A phenylalanine on a helix of the target, a SiaC family regulatory phosphoprotein domain-containing protein from Cytophagales, gives this site a greasy centre. Polar side chains lie to one side of it, and a strongly acidic helix runs nearby. All structures and binding effects described here are inferred by computation, not observed in experiments.

Target sequence: MNSLYIDKETYTPFIHFNTTNNHFQISGESSSEDSNNFYNPVLTWLDNYLANDRRSIKFDIYISYYNTHSSQVVFQILDKMNSHAMKQHVSVDVNWHVGILDVDMKEDGEDFKEDFTALKFNILETQEA

Starting binder, a 63-residue minibinder: NVAERRARSLNKLAEFGLKNGDLPFTARVLELLESIFEEAGFPPSDPAVVQARSIRRRLEAAQ

Predicted complex (target, then binder):
């Protein structure tokens, strides 16, 4: 299955789900009011990938800000990953990268970690300038 | 206190899903909420439980 690659835009994040090495990443800000058009192809791609692949996944998430609809989509992505890890006995490592001063995003990461217990979910704090 | 914060966040997501007509997502969020209520021992009168029950009734009416 071909990798998914989407360039970062002003209100939508960079997405690279690399199937060569099974390293998936989402990076940047997710604040578009047109989130369905942006994320529906991503969710469809992910459903097809998870139906046909059993390799371990490393998922790095660098979201600096997201609106409510984007947080719903992140929930849906993680729920699909969690179900995949549980049902297919696949290792899914999730690294939630958060700026050390970003209390809200850290709390969200902690919440997702508690929600999705089949994931190896790591909250990684980074120094921001 | 952690469980209370998470319940408020999930209720917000469920309300959002219901308002936008995403019924499968709303149902999935409610399943997680109901699991939290059971595990953390929320009383039936807790505002988070009352809200989640309201969302579920509206979800069922929309199906």

The binder's L13, on its first helix, and F25, V29 and L32, on its second, surround that phenylalanine, target F75. Binder arginines R5, R6 and R28 pair with target acids. Each variant is compared with the baseline, the best design so far. Below, the mutated residues are always the binder's.

## Variant 1: position 16

The mutation is F to H at position 16, where the phenylalanine rests against target T68, H69 and Q72. It is expected to help, and becomes the baseline. Histidine keeps those contacts and adds hydrogen bonds to H69 and Q72, although binder L32 slips off target D115. A ring with polar nitrogens probably suits this polar patch better.

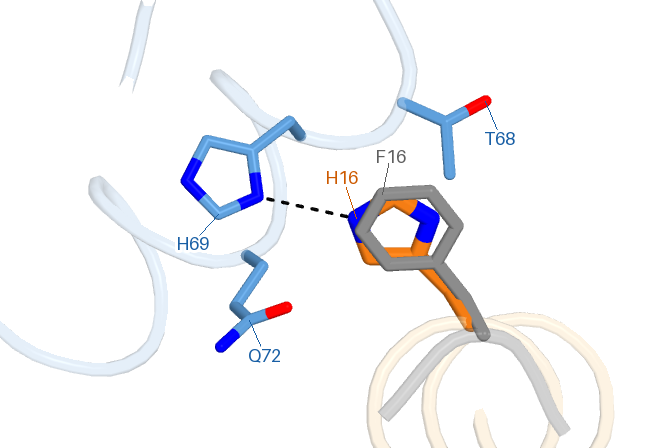
F to H at position 16 beside target T68, H69 and Q72, with the old side chain gray, the new one orange and target residues blue. Throughout, dashed lines are the polar contacts of just the one model drawn; the discussion ignores those that don't recur across predictions.

## Variant 2: position 6

Binder R6 lies against target E114 and forms a salt bridge with D115. Changing R to L at position 6 is expected to hurt badly. No reliable pose emerges, plausibly because leucine cannot answer the negative charge here.

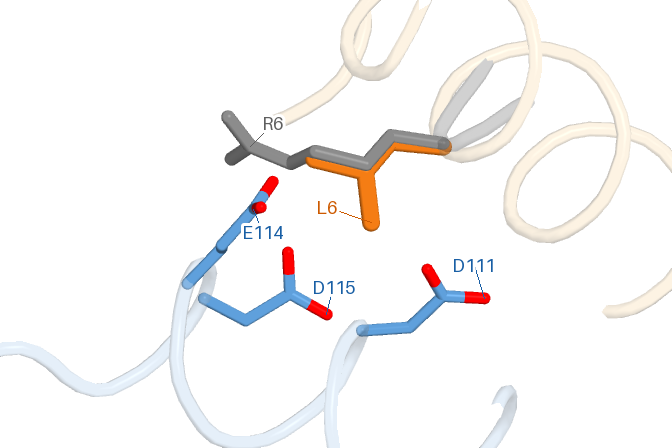
R to L at position 6, overlaid on the earlier pose, with target D111, E114 and D115.

## Variant 3: positions 6 and 28

R to N at position 6 accompanies R to W at position 28, on the second helix. The arginines pair with target D115 and D79, respectively. Together the mutations are expected to hurt greatly. The binder's placement becomes uncertain, and either lost charge could be responsible.

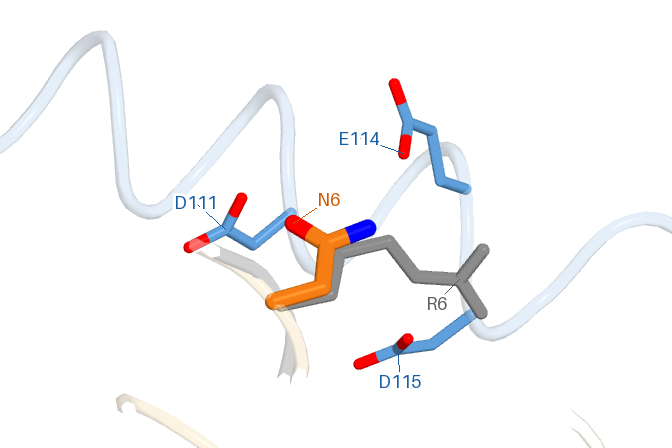
R to N at position 6, overlaid on the earlier pose, with target D111, E114 and D115.

## Variant 4: positions 22 and 28

This variant has D to H at position 22, a loop residue hydrogen-bonded to target Q72, and R to M at position 28, the partner of D79. It is expected to hurt severely. With no dependable model of the complex, the loss of these polar links is only a likely cause.

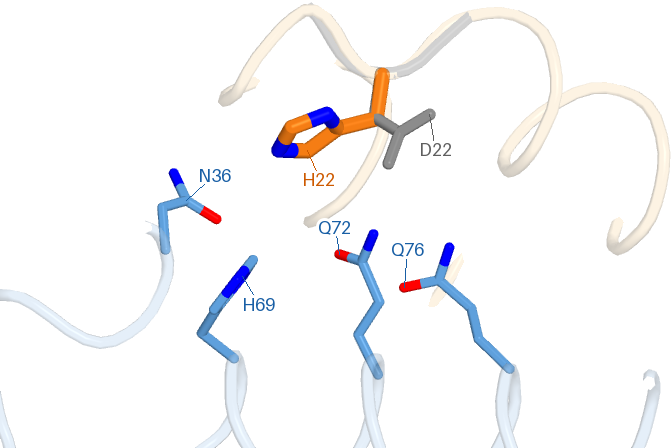
D to H at position 22, overlaid on the earlier pose, with target N36, H69, Q72 and Q76.

## Variant 5: positions 13 and 29

Binder L13 touches target Q72 and F75, and V29 also meets F75. L to N at position 13, with V to S at position 29, is expected to hurt a great deal. No convincing pose remains; polar side chains presumably make poor cover for the aromatic ring.

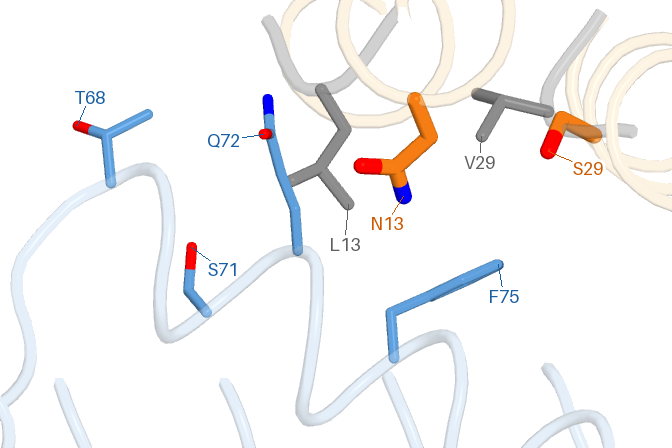
L to N at position 13 and V to S at position 29, near target S71, Q72 and F75.

## Variant 6: positions 9, 12 and 28

The mutations are S to N at position 9, K to R at position 12 and R to F at position 28. S9 hydrogen-bonds to target D111, K12 has no lasting contact, and R28 pairs with D79. The set is expected to hurt markedly, leaving the pose unresolved. R28 is again a suspect, but it never changes alone.

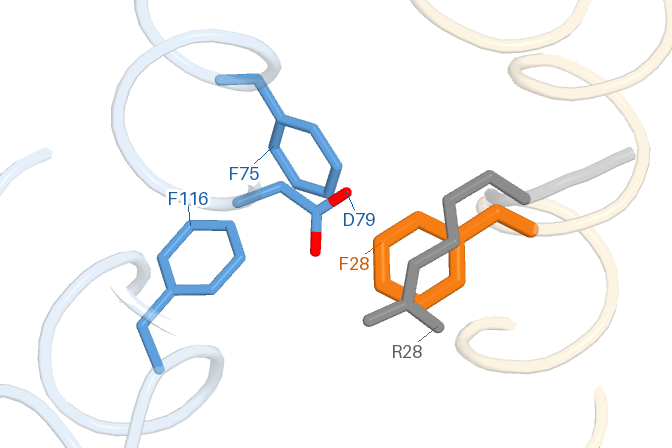
R to F at position 28, near target F75, D79 and F116.

## Variant 7: positions 9, 11 and 30

Here S to R at position 9 joins N to F at position 11 and L to V at position 30. Only the serine has a steady target partner, D111. The combination is expected to help greatly, and all three mutations enter the baseline.

R9 lies against target D111 and F112 and forms salt bridges with D111 and D115. Binder L10 now meets F75, and L32 regains D115. Since F11 and V30 make no steady contact, arginine's reach and charge are the likeliest explanation, though its contribution is not isolated.

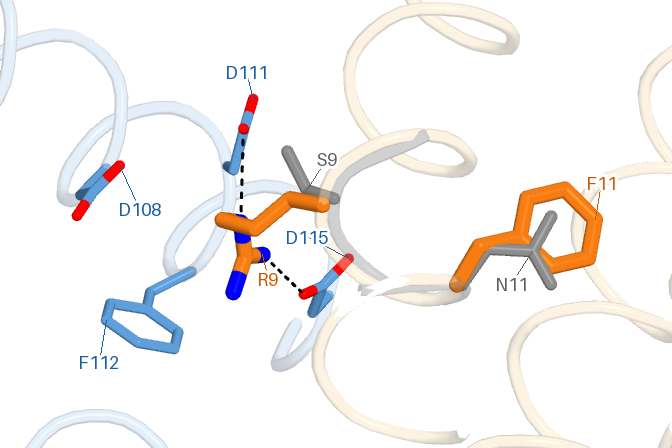
S to R at position 9 and N to F at position 11, with target D108, D111, F112 and D115.

## Variant 8: positions 9, 13 and 29

R to W at position 9 comes with L to I at position 13 and V to I at position 29. The arginine pairs with target D111 and D115, while the other two border F75. This is expected to hurt heavily. No trustworthy pose results, perhaps through lost charge, perhaps through altered shape around F75.

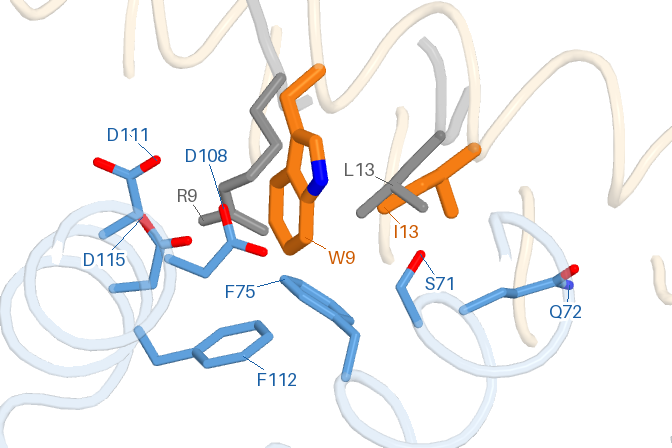
R to W at position 9 and L to I at position 13, with target Q72, F75, D111 and D115.

## Variant 9: position 5

Binder R5 forms a salt bridge with target D111. R to A at position 5 is expected to hurt. Alanine makes no steady contact, so the missing charge pair probably explains the cost, which is smaller than that of leucine at position 6.

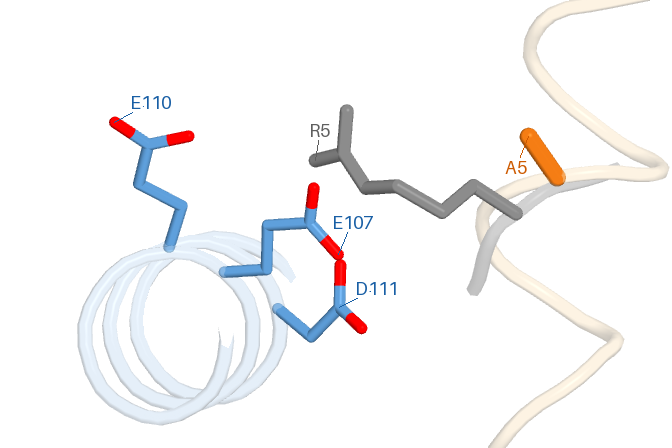
R to A at position 5, near target E107, E110 and D111.

## Variant 10: positions 4 and 7

E to P at position 4 and A to I at position 7 alter first-helix residues with no steady hold on the target. The pair is expected to help and is carried forward. Neither new residue engages the target, but binder R5 gains salt bridges with E107 and E110, while L10 loses its packing against F75. The effect looks indirect, perhaps a shift at the start of the helix.

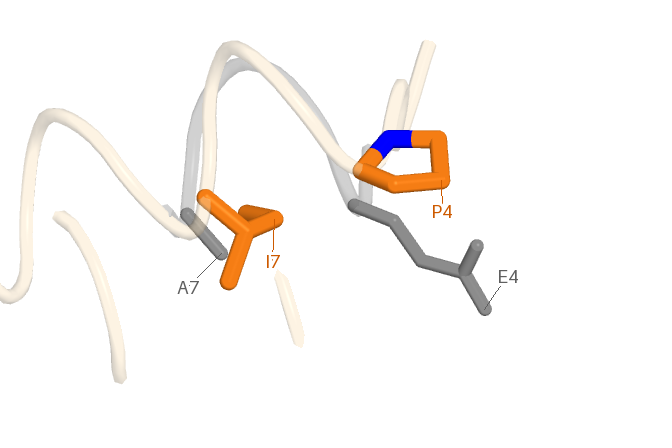
E to P at position 4 and A to I at position 7, with no target residue close enough to draw.

## Variant 11: positions 9, 12 and 16

In this baseline, R9 pairs with target D108 and touches F112, K12 rests on T68, and H16 hydrogen-bonds to H69 and Q72. The variant makes R to T at position 9, K to H at position 12 and H to F at position 16. It is expected to hurt substantially.

T9 only grazes D111, and F16 keeps the packing without the hydrogen bonds. These losses apparently outweigh a new hydrogen bond from H12 to T68.

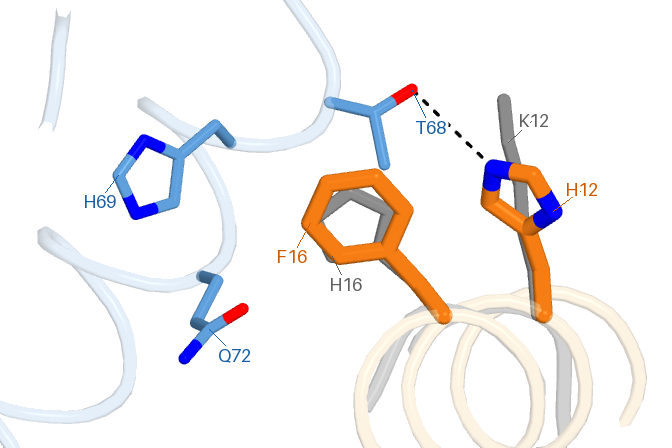
H to F at position 16 and K to H at position 12, beside target T68, H69 and Q72.

## Variant 12: position 10

Binder L10 just brushes target F75 and D115. L to Y at position 10 is expected to hurt. Tyrosine presses against both and hydrogen-bonds to D115, but binder R9 loses contact with F112. The larger ring may disturb its neighbour, so added contacts need not mean improvement.

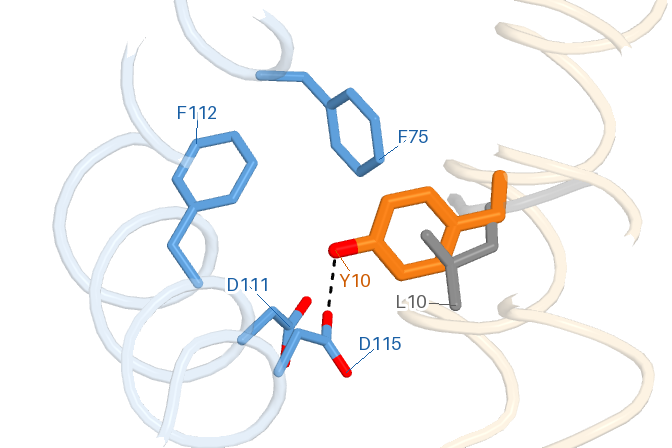
L to Y at position 10, with target F75, D111, F112 and D115.

## Variant 13: positions 13 and 22

L13 now nestles against target S71, Q72 and F75, and D22 hydrogen-bonds to Q72. Combining L to Q at position 13 with D to S at position 22 is expected to hurt considerably. S22 preserves the hydrogen bond, whereas Q13 has no steady partner, and binder R5 and R6 shed some contacts. Suspicion falls mainly on the missing leucine.

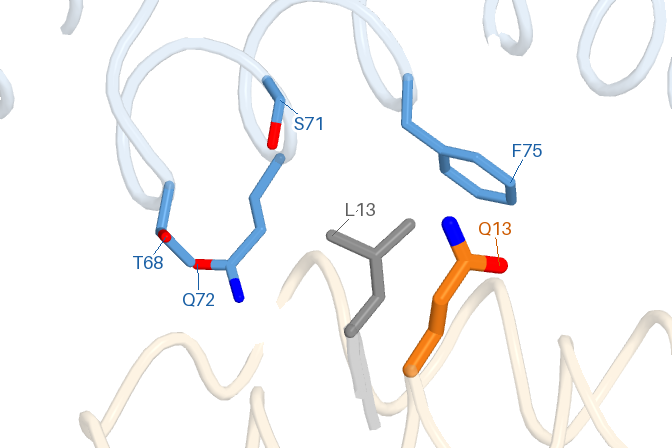
L to Q at position 13, near target T68, S71, Q72 and F75.

## Variant 14: positions 12 and 13

The mutations are K to M at position 12, which touches target T68, and L to M at position 13, which touches S71, Q72 and F75. They are expected to hurt sharply. M12 leaves T68 and M13 retains only F75, while binder H16 loses H69 and D22 loses its bond to Q72. Leucine's shape may matter as well as its greasiness.

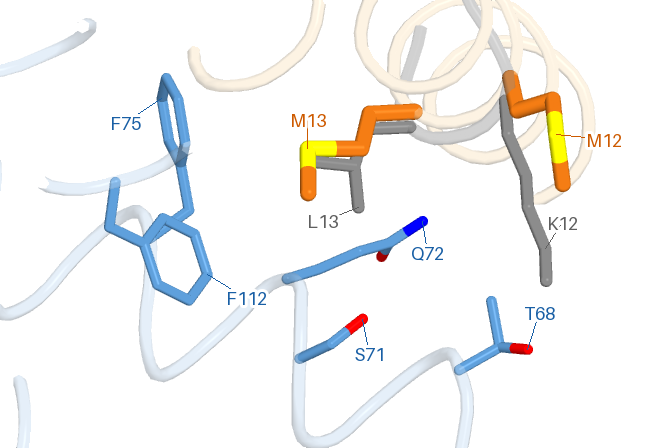
L to M at position 13 and K to M at position 12, with target T68, S71, Q72 and F75.

## Variant 15: positions 9 and 32

R to M at position 9 replaces the partner of target D108 and F112, and L to K at position 32 replaces a residue against F75 and D115. The result is expected to hurt badly.

M9 lies along D108, D111 and F112 without a salt bridge. K32 keeps leucine's contacts, reaches F116 and hydrogen-bonds to the D115 backbone. Removing charge among the acids, or adding it beside F75, could explain the decline.

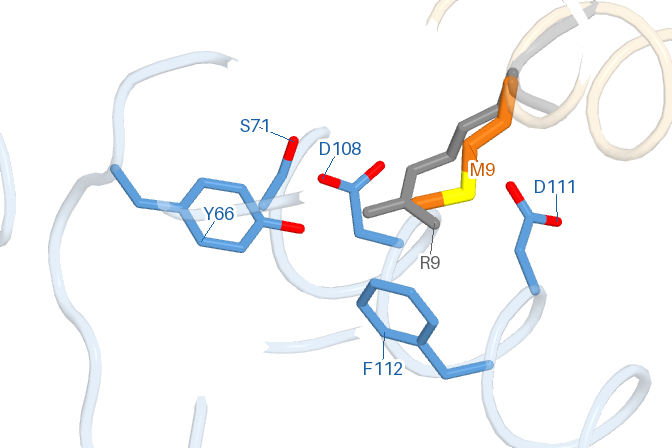
R to M at position 9, with target D108, D111 and F112.

## Variant 16: positions 9 and 25

R9 pairs with target D108, and F25 spans Q72, F75 and Q76. R to I at position 9, with F to T at position 25, is expected to hurt severely. The binder finds no credible placement, plausibly because both a charge and a broad packing surface disappear.

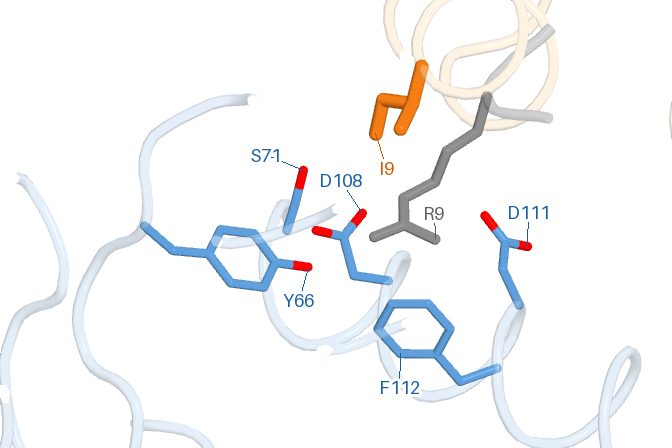
R to I at position 9, with target Y66, D108, D111 and F112.

## Variant 17: positions 6, 9 and 10

This variant has R to K at position 6, R to Y at position 9 and L to T at position 10. R6 touches target D111, hydrogen-bonds to the E114 backbone and pairs with D115; R9 pairs with D108; L10 skims F75 and D115. The set is expected to hurt greatly. The pose is unreliable, and the accompanying mutations leave open whether lysine alone could serve at position 6.

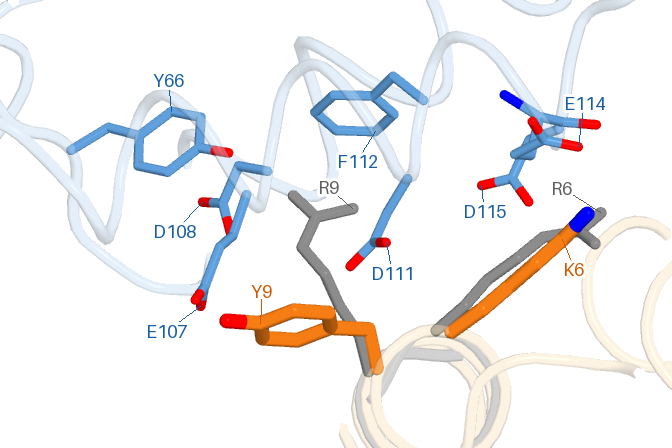
R to Y at position 9 and R to K at position 6, overlaid on the earlier pose, with target D108, D111, E114 and D115.

## The resulting design

The best design is variant 10, which carries P4, I7, R9, F11, H16 and V30. It is predicted to bind far better than the starting design, with a confidently modelled interface.

Final sequence: NVAPRRIRRLFKLAEHGLKNGDLPFTARVVELLESIFEEAGFPPSDPAVVQARSIRRRLEAAQ

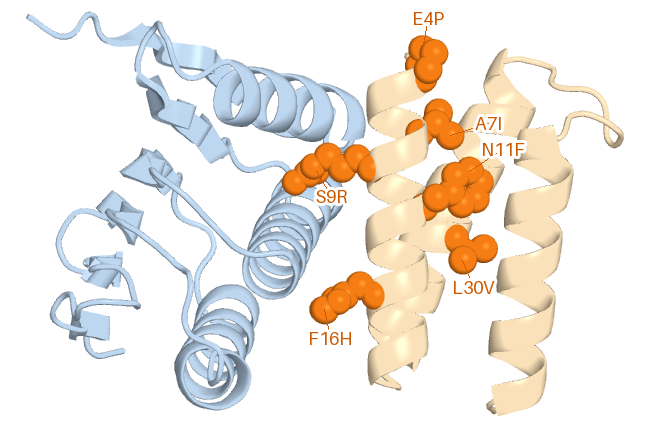
The whole final complex, with the target pale blue, the binder pale orange and side chains that differ from the start as orange spheres.

## What this target wants

The predictions favor arginines at binder positions 5, 6 and 9, facing the target acids from E107 to D115. Single mutations support positions 5 and 6, while the case for position 9, and for R28 opposite D79, rests on combined mutations.

Around target F75, they favor hydrophobic side chains of fitting shape: L13, F25, V29 and L32, again judged from combinations. At the polar edge, they favor histidine at position 16, hydrogen-bonded to H69 and Q72, with D22 also bonding to Q72.

They argue against neutralizing the arginines, putting polar residues in the cluster around F75, or enlarging position 10 to tyrosine merely to gain contacts.